# Minibinder design against archaeal translation initiation factor 2 subunit beta

Target sequence: MKFNYAYEDMLDRALSNLPEKVFEQSRFEIPRCDSFTMGNRTIVKNFQEIVQNMNRDANHLMKFLSGELATSGNFESRGAIFQGRFSSHQINEKIEKYANTYVLCHECRKPDTKLMKEGRIVFLQCEACGARHSVRSI

Starting binder: MSKAEIIEKISDLINYVTWEIVDDQDELERIKDSDSKKDKKRRKELRAEIRALLRLYDDLEAMLAELNQ

The two are predicted to dock like this:
Amino acid sequence: MKFNYAYEDMLDRALSNLPEKVFEQSRFEIPRCDSFTMGNRTIVKNFQEIVQNMNRDANHLMKFLSGELATSGNFESRGAIFQGRFSSHQINEKIEKYANTYVLCHECRKPDTKLMKEGRIVFLQCEACGARHSVRSI
Amino acid sequence: MSKAEIIEKISDLINYVTWEIVDDQDELERIKDSDSKKDKKRRKELRAEIRALLRLYDDLEAMLAELNQ
């Protein structure tokens, strides 16, 4: 149909001309750490921003990362410190694992979720599609 | 105080010293290009403080390593 072909062509041109900034503002991206090592410590300066971007509890993320890195850590307003020397790549892999498990809906992959506890079982409840999945308690 | 409690307190102190070093480094970066006499003096003070804090950091890490053996 002539209208369908012309419309699709116009739509493709419009989409290709949209600023990358607009798409970034409308999409969730798994946050990346700003980290460095000092002696036998690894500092994550943007820990609180990571927590805020994922809309999760700081203690929950800290417990997950400490377990995944097999170490101990603390956080405060200025960031987090872990015992041991870890690259930003190692930490980012664990943050990605956290987001895929505890933040992104397992069905629709949207970040509009929350963690809910019923008894001893923790659920990831999606507010976009309504899916509900049990997740490992930390 | 148990050995575990001593280790925890030393670790807390290391974390405190670490943040003091980070704060001093951040201030040093903010004023690194300033030509003012005040900021030149402040940079010298910050560098001396960072060196002292790094020595304290190393001492605390050595103590912690000894306790974990």
């Amino acid at each position: 149909m002539k209208f369908n072909y012309a419309y699709e062509d116009m739509l493709d041109r419009a989409l290709s001309n949209l600023p990358e900034k607009v798409f970034e503002q409308s999409r969730f991206e798994i946050p990346r750490c700003d980290s460095f090592t000092m002696g036998n410590r690894t500092i994550v300066k943007n820990f609180q921003e990571i927590v805020q971007n994922m809309n999760r509890d700081a203690n929950h993320l800290m417990k997950f990362l400490s377990g995944e890195l097999a170490t101990s850590g603390n956080f405060e307003s200025r960031g987090a410190i872990f015992q041991g020397r870890f690259s930003s790549h190692q930490i980012n892999e664990k943050i990605e694992k956290y987001a895929n498990t505890y933040v992104l809906c397992h069905e629709c992959r949207k970040p509009d979720t929350k963690l809910m506890k019923e008894g001893r079982i923790v659920f990831l409840q999606c507010e976009a599609c309504g899916a509900r999945h049990s997740v490992r308690s930390i | 105080m148990s050995k575990a409690e001593i280790i925890e307190k030393i670790s807390d102190l290391i974390n405190y010293v670490t943040w003091e070093i980070v704060d001093d480094q951040d201030e040093l970066e903010r004023i690194k290009d300033s030509d003012s006499k005040k900021d030149k003096k402040r940079r010298k003070e910050l560098r001396a403080e960072i060196r002292a804090l790094l020595r304290l950091y190393d001492d605390l890490e050595a103590m912690l390593a000894e306790l974990n053996q």

All structures and binding effects described here are computed, and none has been tested experimentally.

## 1. Positions 14, 22 and 57

The variant combines I to K at position 14, V to A at 22 and Y to F at 57. Predicted affinity falls sharply against the starting binder, and no reliable bound structure emerges. Originally, binder I14 lies against target R41, V22 grazes target F36 and K45, and Y57 hydrogen-bonds to the backbone of target M38. Lysine may repel R41, and phenylalanine lacks the hydroxyl for that bond, but their effects cannot be separated.

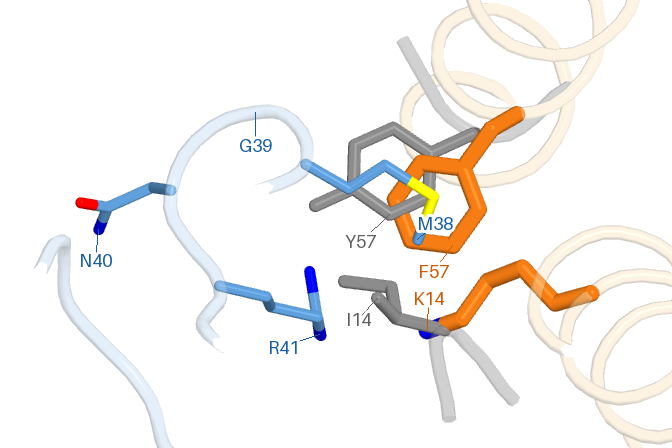
Y to F at 57 and I to K at 14 near target M38, G39 and R41, with old side chains gray, new ones orange and target residues blue. Only one of the repeated predictions is pictured each time, with dashes for its possible hydrogen bonds; some don't hold up in repeat predictions, and the text doesn't count them.

## 2. Position 23

With D to P at position 23, the variant comes out behind in the prediction. Binder D23, in the first helix, forms a salt bridge with target R78, whereas proline makes no lasting contact. The bridge from binder E20 to R78 also disappears. Losing the charge and disturbing the helix probably both contribute.

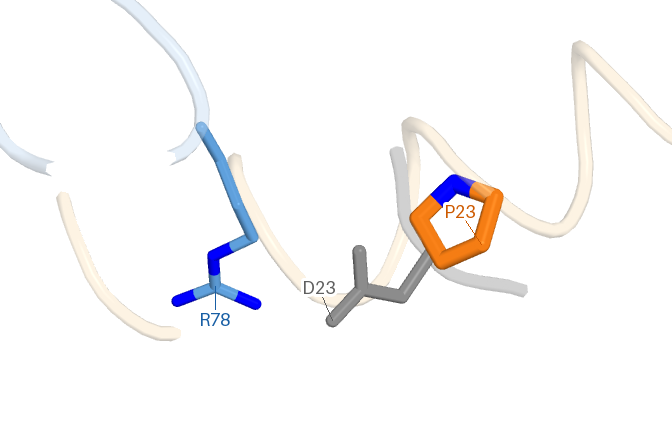
D to P at 23, with target R78.

## 3. Position 22

V to A at position 22, now alone, lowers predicted affinity. The valine only brushes target F36 and K45, yet with alanine the binder cannot be placed confidently. Such light contacts do not readily explain the result.

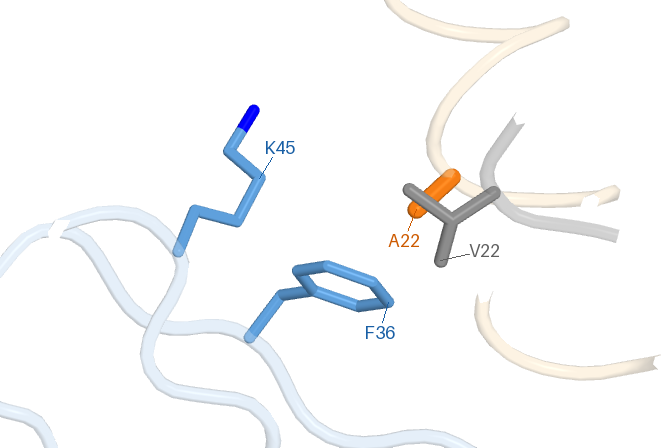
V to A at 22, with target F36 and K45.

## 4. Positions 15, 20 and 54

N to E at position 15, E to Y at 20 and L to F at 54 together put the variant far behind in the prediction. Its binding mode is uncertain. In the incumbent, N15 rests on target I81, E20 pairs with target R78, and L54 skims target M38. Tyrosine cannot keep the salt bridge, though any of the three replacements could be responsible.

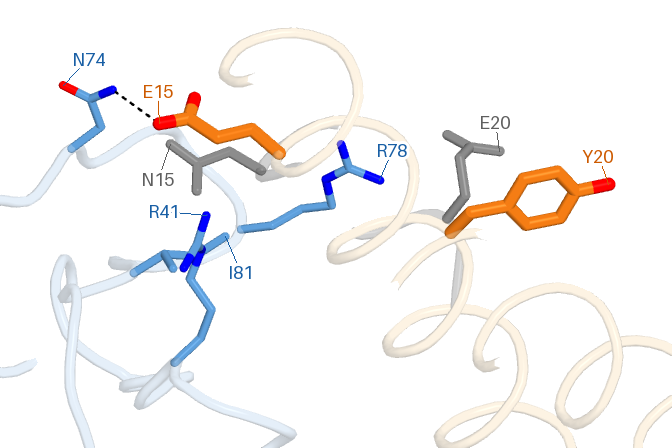
N to E at 15 and E to Y at 20, with target R41, R78 and I81.

## 5. Positions 11, 14 and 15

This variant carries S to P at position 11, I to R at 14 and N to D at 15, and its predicted affinity falls. Binder D15 keeps the contact with target I81 and gains a salt bridge to target R41. However, binder R14 puts a positive charge beside R41, binder E61 loses its bridge to it, and P11 gives up the serine's faint contact. Repulsion or a proline-strained helix may outweigh the new pairing.

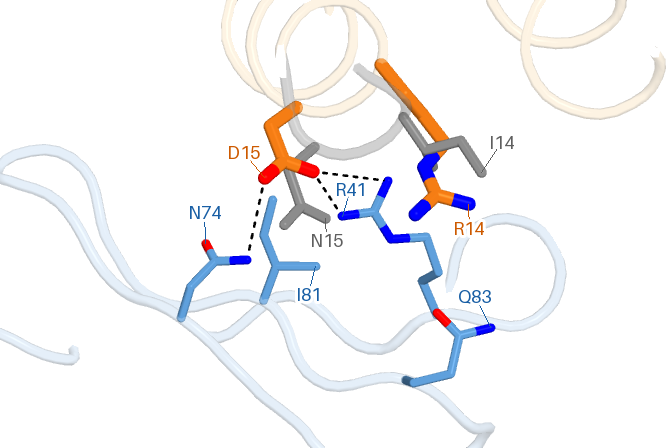
N to D at 15 and I to R at 14, with target R41 and I81.

## 6. Positions 14, 18 and 61

Predicted affinity drops steeply with I to R at position 14, T to K at 18 and E to S at 61. No dependable complex is modeled. The replacements put positive charges where binder I14 meets target R41 and where T18 meets hydrophobic target M38, I43 and I81. They also remove the acid that pairs with R41, so each is a plausible liability.

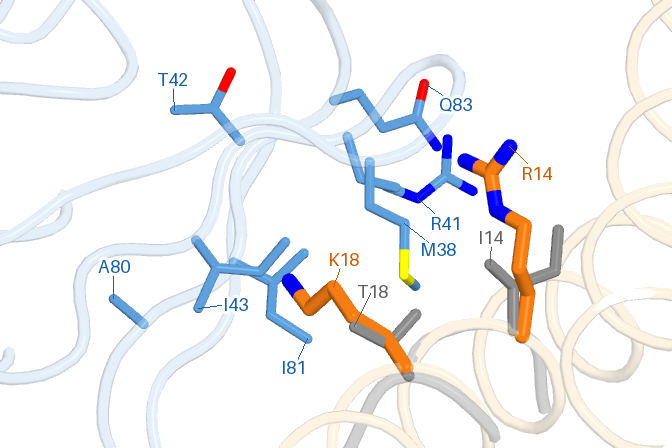
T to K at 18 and I to R at 14, laid onto the earlier design's pose, with target M38, R41, I43 and I81.

## 7. Positions 11, 64 and 68

The variant with S to N at position 11, L to Y at 64 and N to Q at 68 comes out ahead in the prediction. It becomes the incumbent, and all three replacements carry forward. Binder S11 and L64 only graze target R41, whereas N11 hydrogen-bonds to it and Y64 hydrogen-bonds to target Q83. Binder N15 also gains a bond to R41, while position 68 makes no steady contact in either form. Neutral polar groups appear to suit this patch, although no single replacement can take the credit.

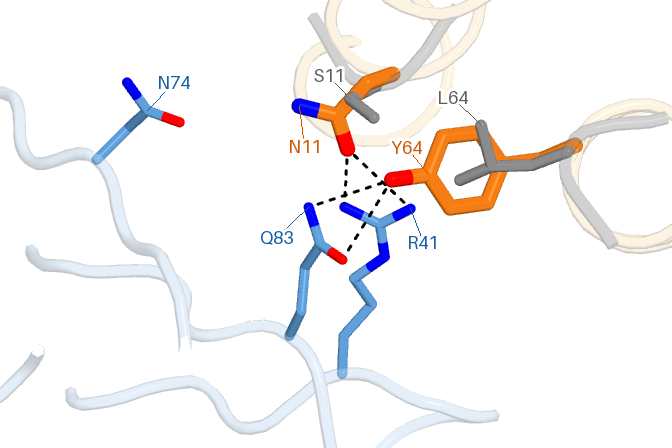
S to N at 11 and L to Y at 64, with target R41 and Q83.

## 8. Position 22

Predicted affinity falls with V to Y at position 22. The ring lies against target F36, M38 and K45, covering more than valine does. However, binder D26 loses its salt bridge to K45, and W19 loses touch with target A80. The added bulk may displace more useful interactions.

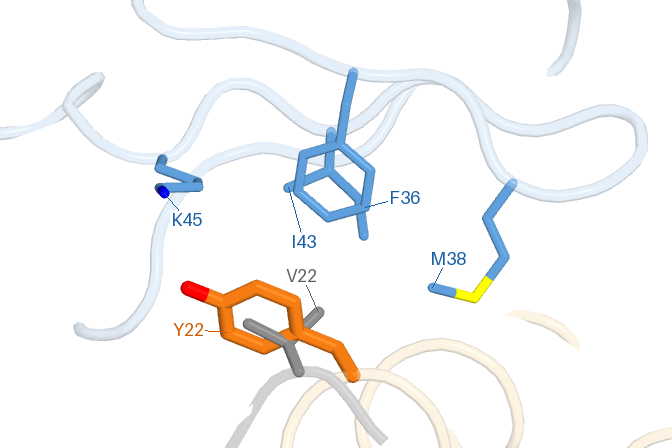
V to Y at 22, with target F36, M38 and K45.

## 9. Position 18

T to I at position 18 raises predicted affinity substantially, and the variant becomes the incumbent. Both side chains contact target M38, I43 and I81. Isoleucine keeps threonine's branching next to the backbone but has an ethyl group in place of the hydroxyl, which probably suits these nonpolar neighbors better. Binder V22 now settles against target K45. The gain comes even though binder Y64 loses its hydrogen bond to target Q83.

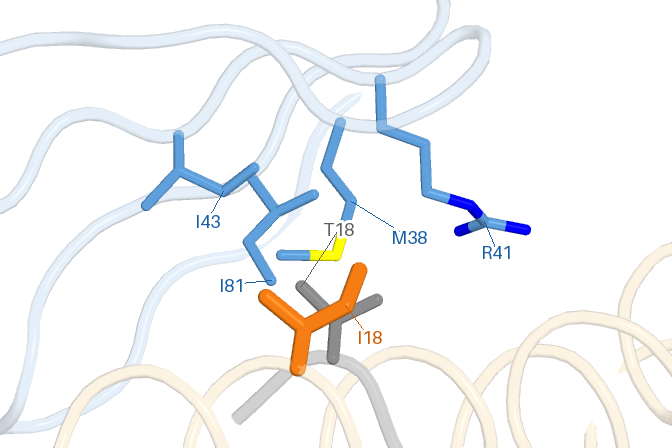
T to I at 18, with target M38, I43 and I81.

## 10. Positions 14, 18 and 26

Combining I to D at position 14, I to L at 18 and D to L at 26 leaves the variant well behind in the prediction. No trustworthy bound arrangement is found. The replacements remove hydrophobic bulk beside target R41, reshape the side chain facing target M38, I43 and I81, and delete the acid paired with target K45. Their individual costs are unknown.

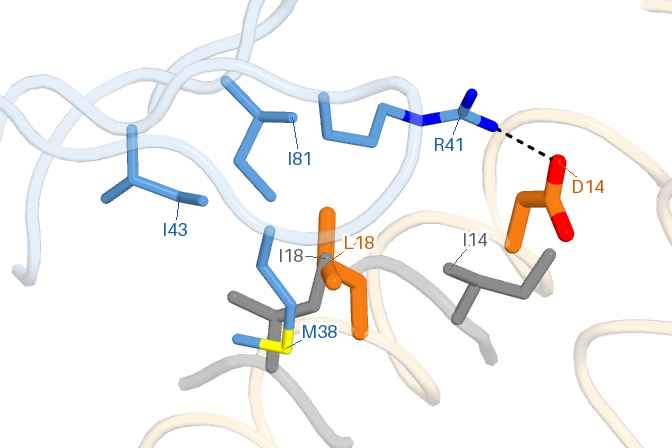
I to L at 18 and I to D at 14, with target M38, R41, I43 and I81.

## 11. Position 64

Y to L at position 64 restores the original residue, and predicted affinity falls. Tyrosine lightly touches target R41 and Q83, and leucine reaches only R41. The hydrogen bonds from binder N11 to Q83 and from N15 to R41 both vanish, suggesting that tyrosine supports the surrounding polar network.

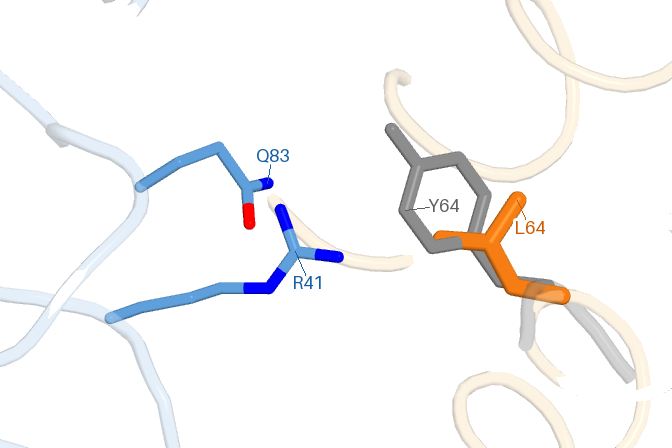
Y to L at 64, with target R41 and Q83.

## 12. Position 14

The variant with I to L at position 14 comes out far behind in the prediction. Leucine still lies against target R41, but binder E61 loses its salt bridge to that arginine, which now touches binder I18. As the two isomers differ only in branching, isoleucine's shape may help hold R41 in place.

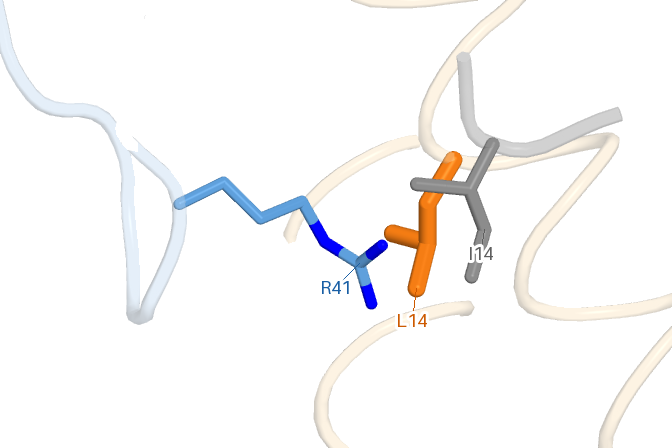
I to L at 14, with target R41.

## 13. Position 20

E to Q at position 20 lowers predicted affinity. The salt bridge to target R78 gives way to a glancing contact. Glutamine is similar in size to glutamate, so the negative charge is probably what matters.

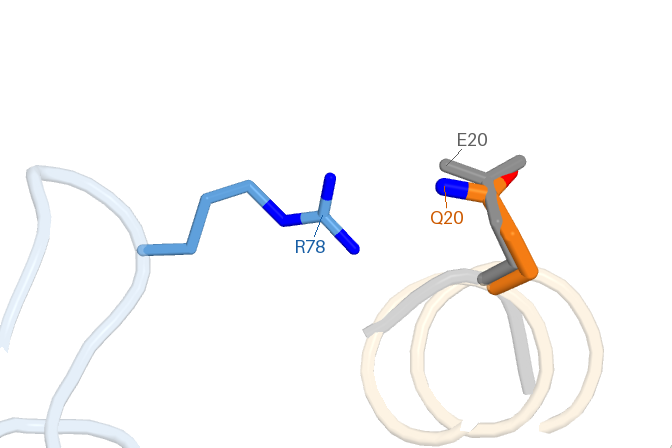
E to Q at 20, with target R78.

## 14. Position 11

With N to W at position 11, predicted affinity falls heavily. Asparagine hydrogen-bonds to target R41 and Q83 in the incumbent, whereas tryptophan simply lies against them and target N74. Binder N15 also switches its hydrogen bond from R41 to N74. The broader contact seems a poor trade for the polar network.

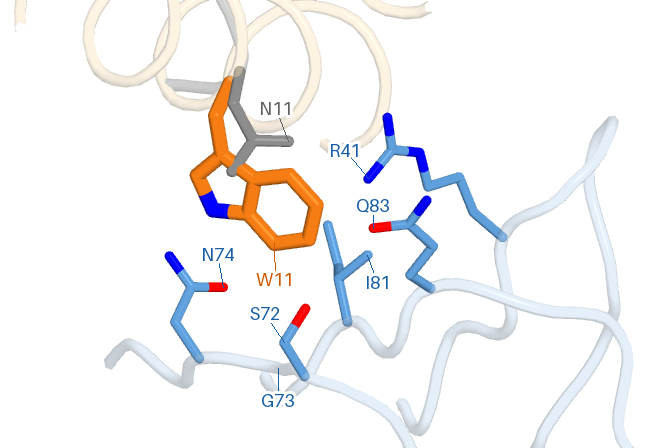
N to W at 11, with target R41, N74 and Q83.

## 15. Positions 14, 20 and 26

I to T at position 14, E to Q at 20 and D to A at 26 together cause a large fall in predicted affinity. Binder T14 still contacts target R41, but the salt bridges from position 20 to target R78 and from 26 to target K45 are gone. Binder V22 also loses its hold on K45. Variant 13 shows a predicted cost for Q20 alone, and the other two replacements likely add to it.

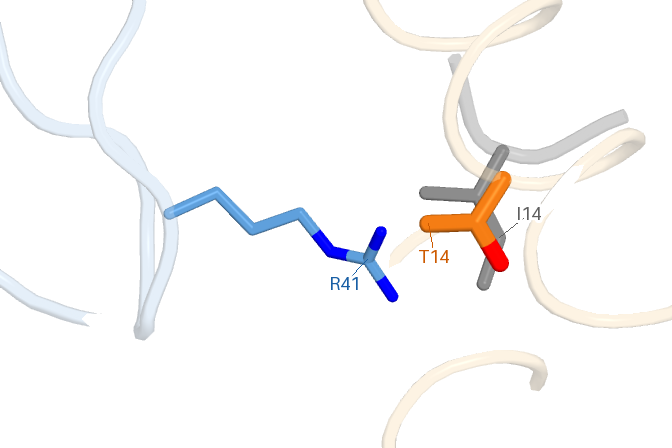
I to T at 14, with target R41.

## 16. Position 18

I to F at position 18 puts the variant far behind in the prediction. The ring keeps the contacts with target M38, I43 and I81 and adds F36 and R41, but binder W19 loses contact with I81. Phenylalanine is probably too large to fit without shifting its neighbors.

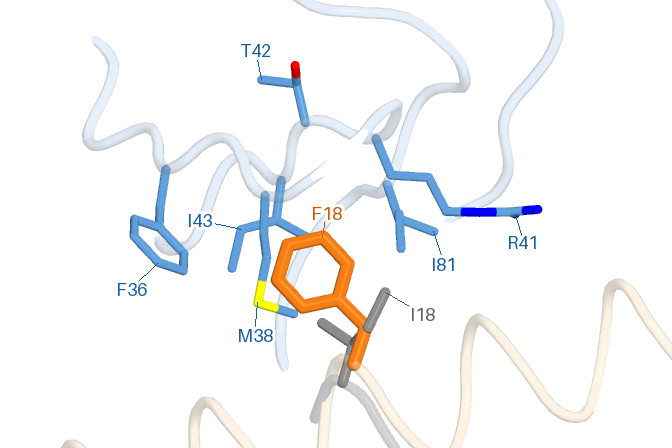
I to F at 18, with target F36, M38, R41, I43 and I81.

## 17. Position 64

Predicted affinity falls with Y to S at position 64. Serine loses tyrosine's light contacts with target R41 and Q83. Since leucine also trails in the prediction, neither a short polar side chain nor an aliphatic one seems to substitute for the long aromatic residue.

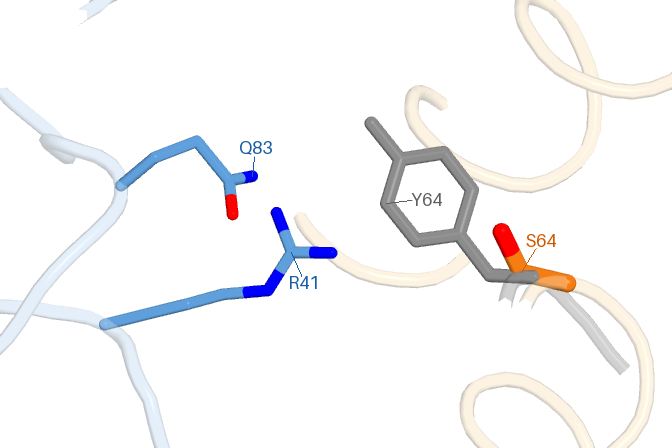
Y to S at 64, with target R41 and Q83.

## The best design and what the target favors

Variant 9 is the best design, with a confidently modeled interface and predicted affinity far above the starting binder's. It carries S to N at position 11, T to I at 18, L to Y at 64 and N to Q at 68.

Final binder: MSKAEIIEKINDLINYVIWEIVDDQDELERIKDSDSKKDKKRRKELRAEIRALLRLYDDLEAMYAELQQ

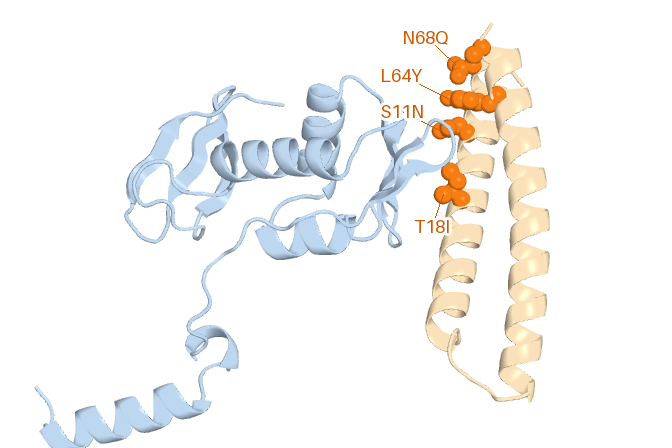
The final complex, with the target pale blue, the binder pale orange and side chains that differ from the start as orange spheres.

The predictions favor a closely fitted hydrophobic center on the target's strands. Isoleucine at binder position 18 suits target M38, I43 and I81 much better than threonine or phenylalanine, and valine at 22 is preferred to alanine or tyrosine. Binder W19 spans target I43, E76 and R78 through I81, while I21 and Y57 cover target M38. These three are supported mainly by their modeled contacts, as none is replaced alone.

Around target R41 and Q83, the predictions favor isoleucine at binder position 14, hydrogen-bonding asparagines at 11 and 15, and tyrosine at 64, with E61 supplying a salt bridge. On the other side, they favor acids at 20 and 23 facing target R78 and, less directly tested, at 26 facing target K45.

The predictions argue against removing those acids, putting proline in the first helix, placing positive charge beside target R41, and adding aromatic bulk at binder positions 11, 18 or 22, where extra contacts come at the expense of existing ones.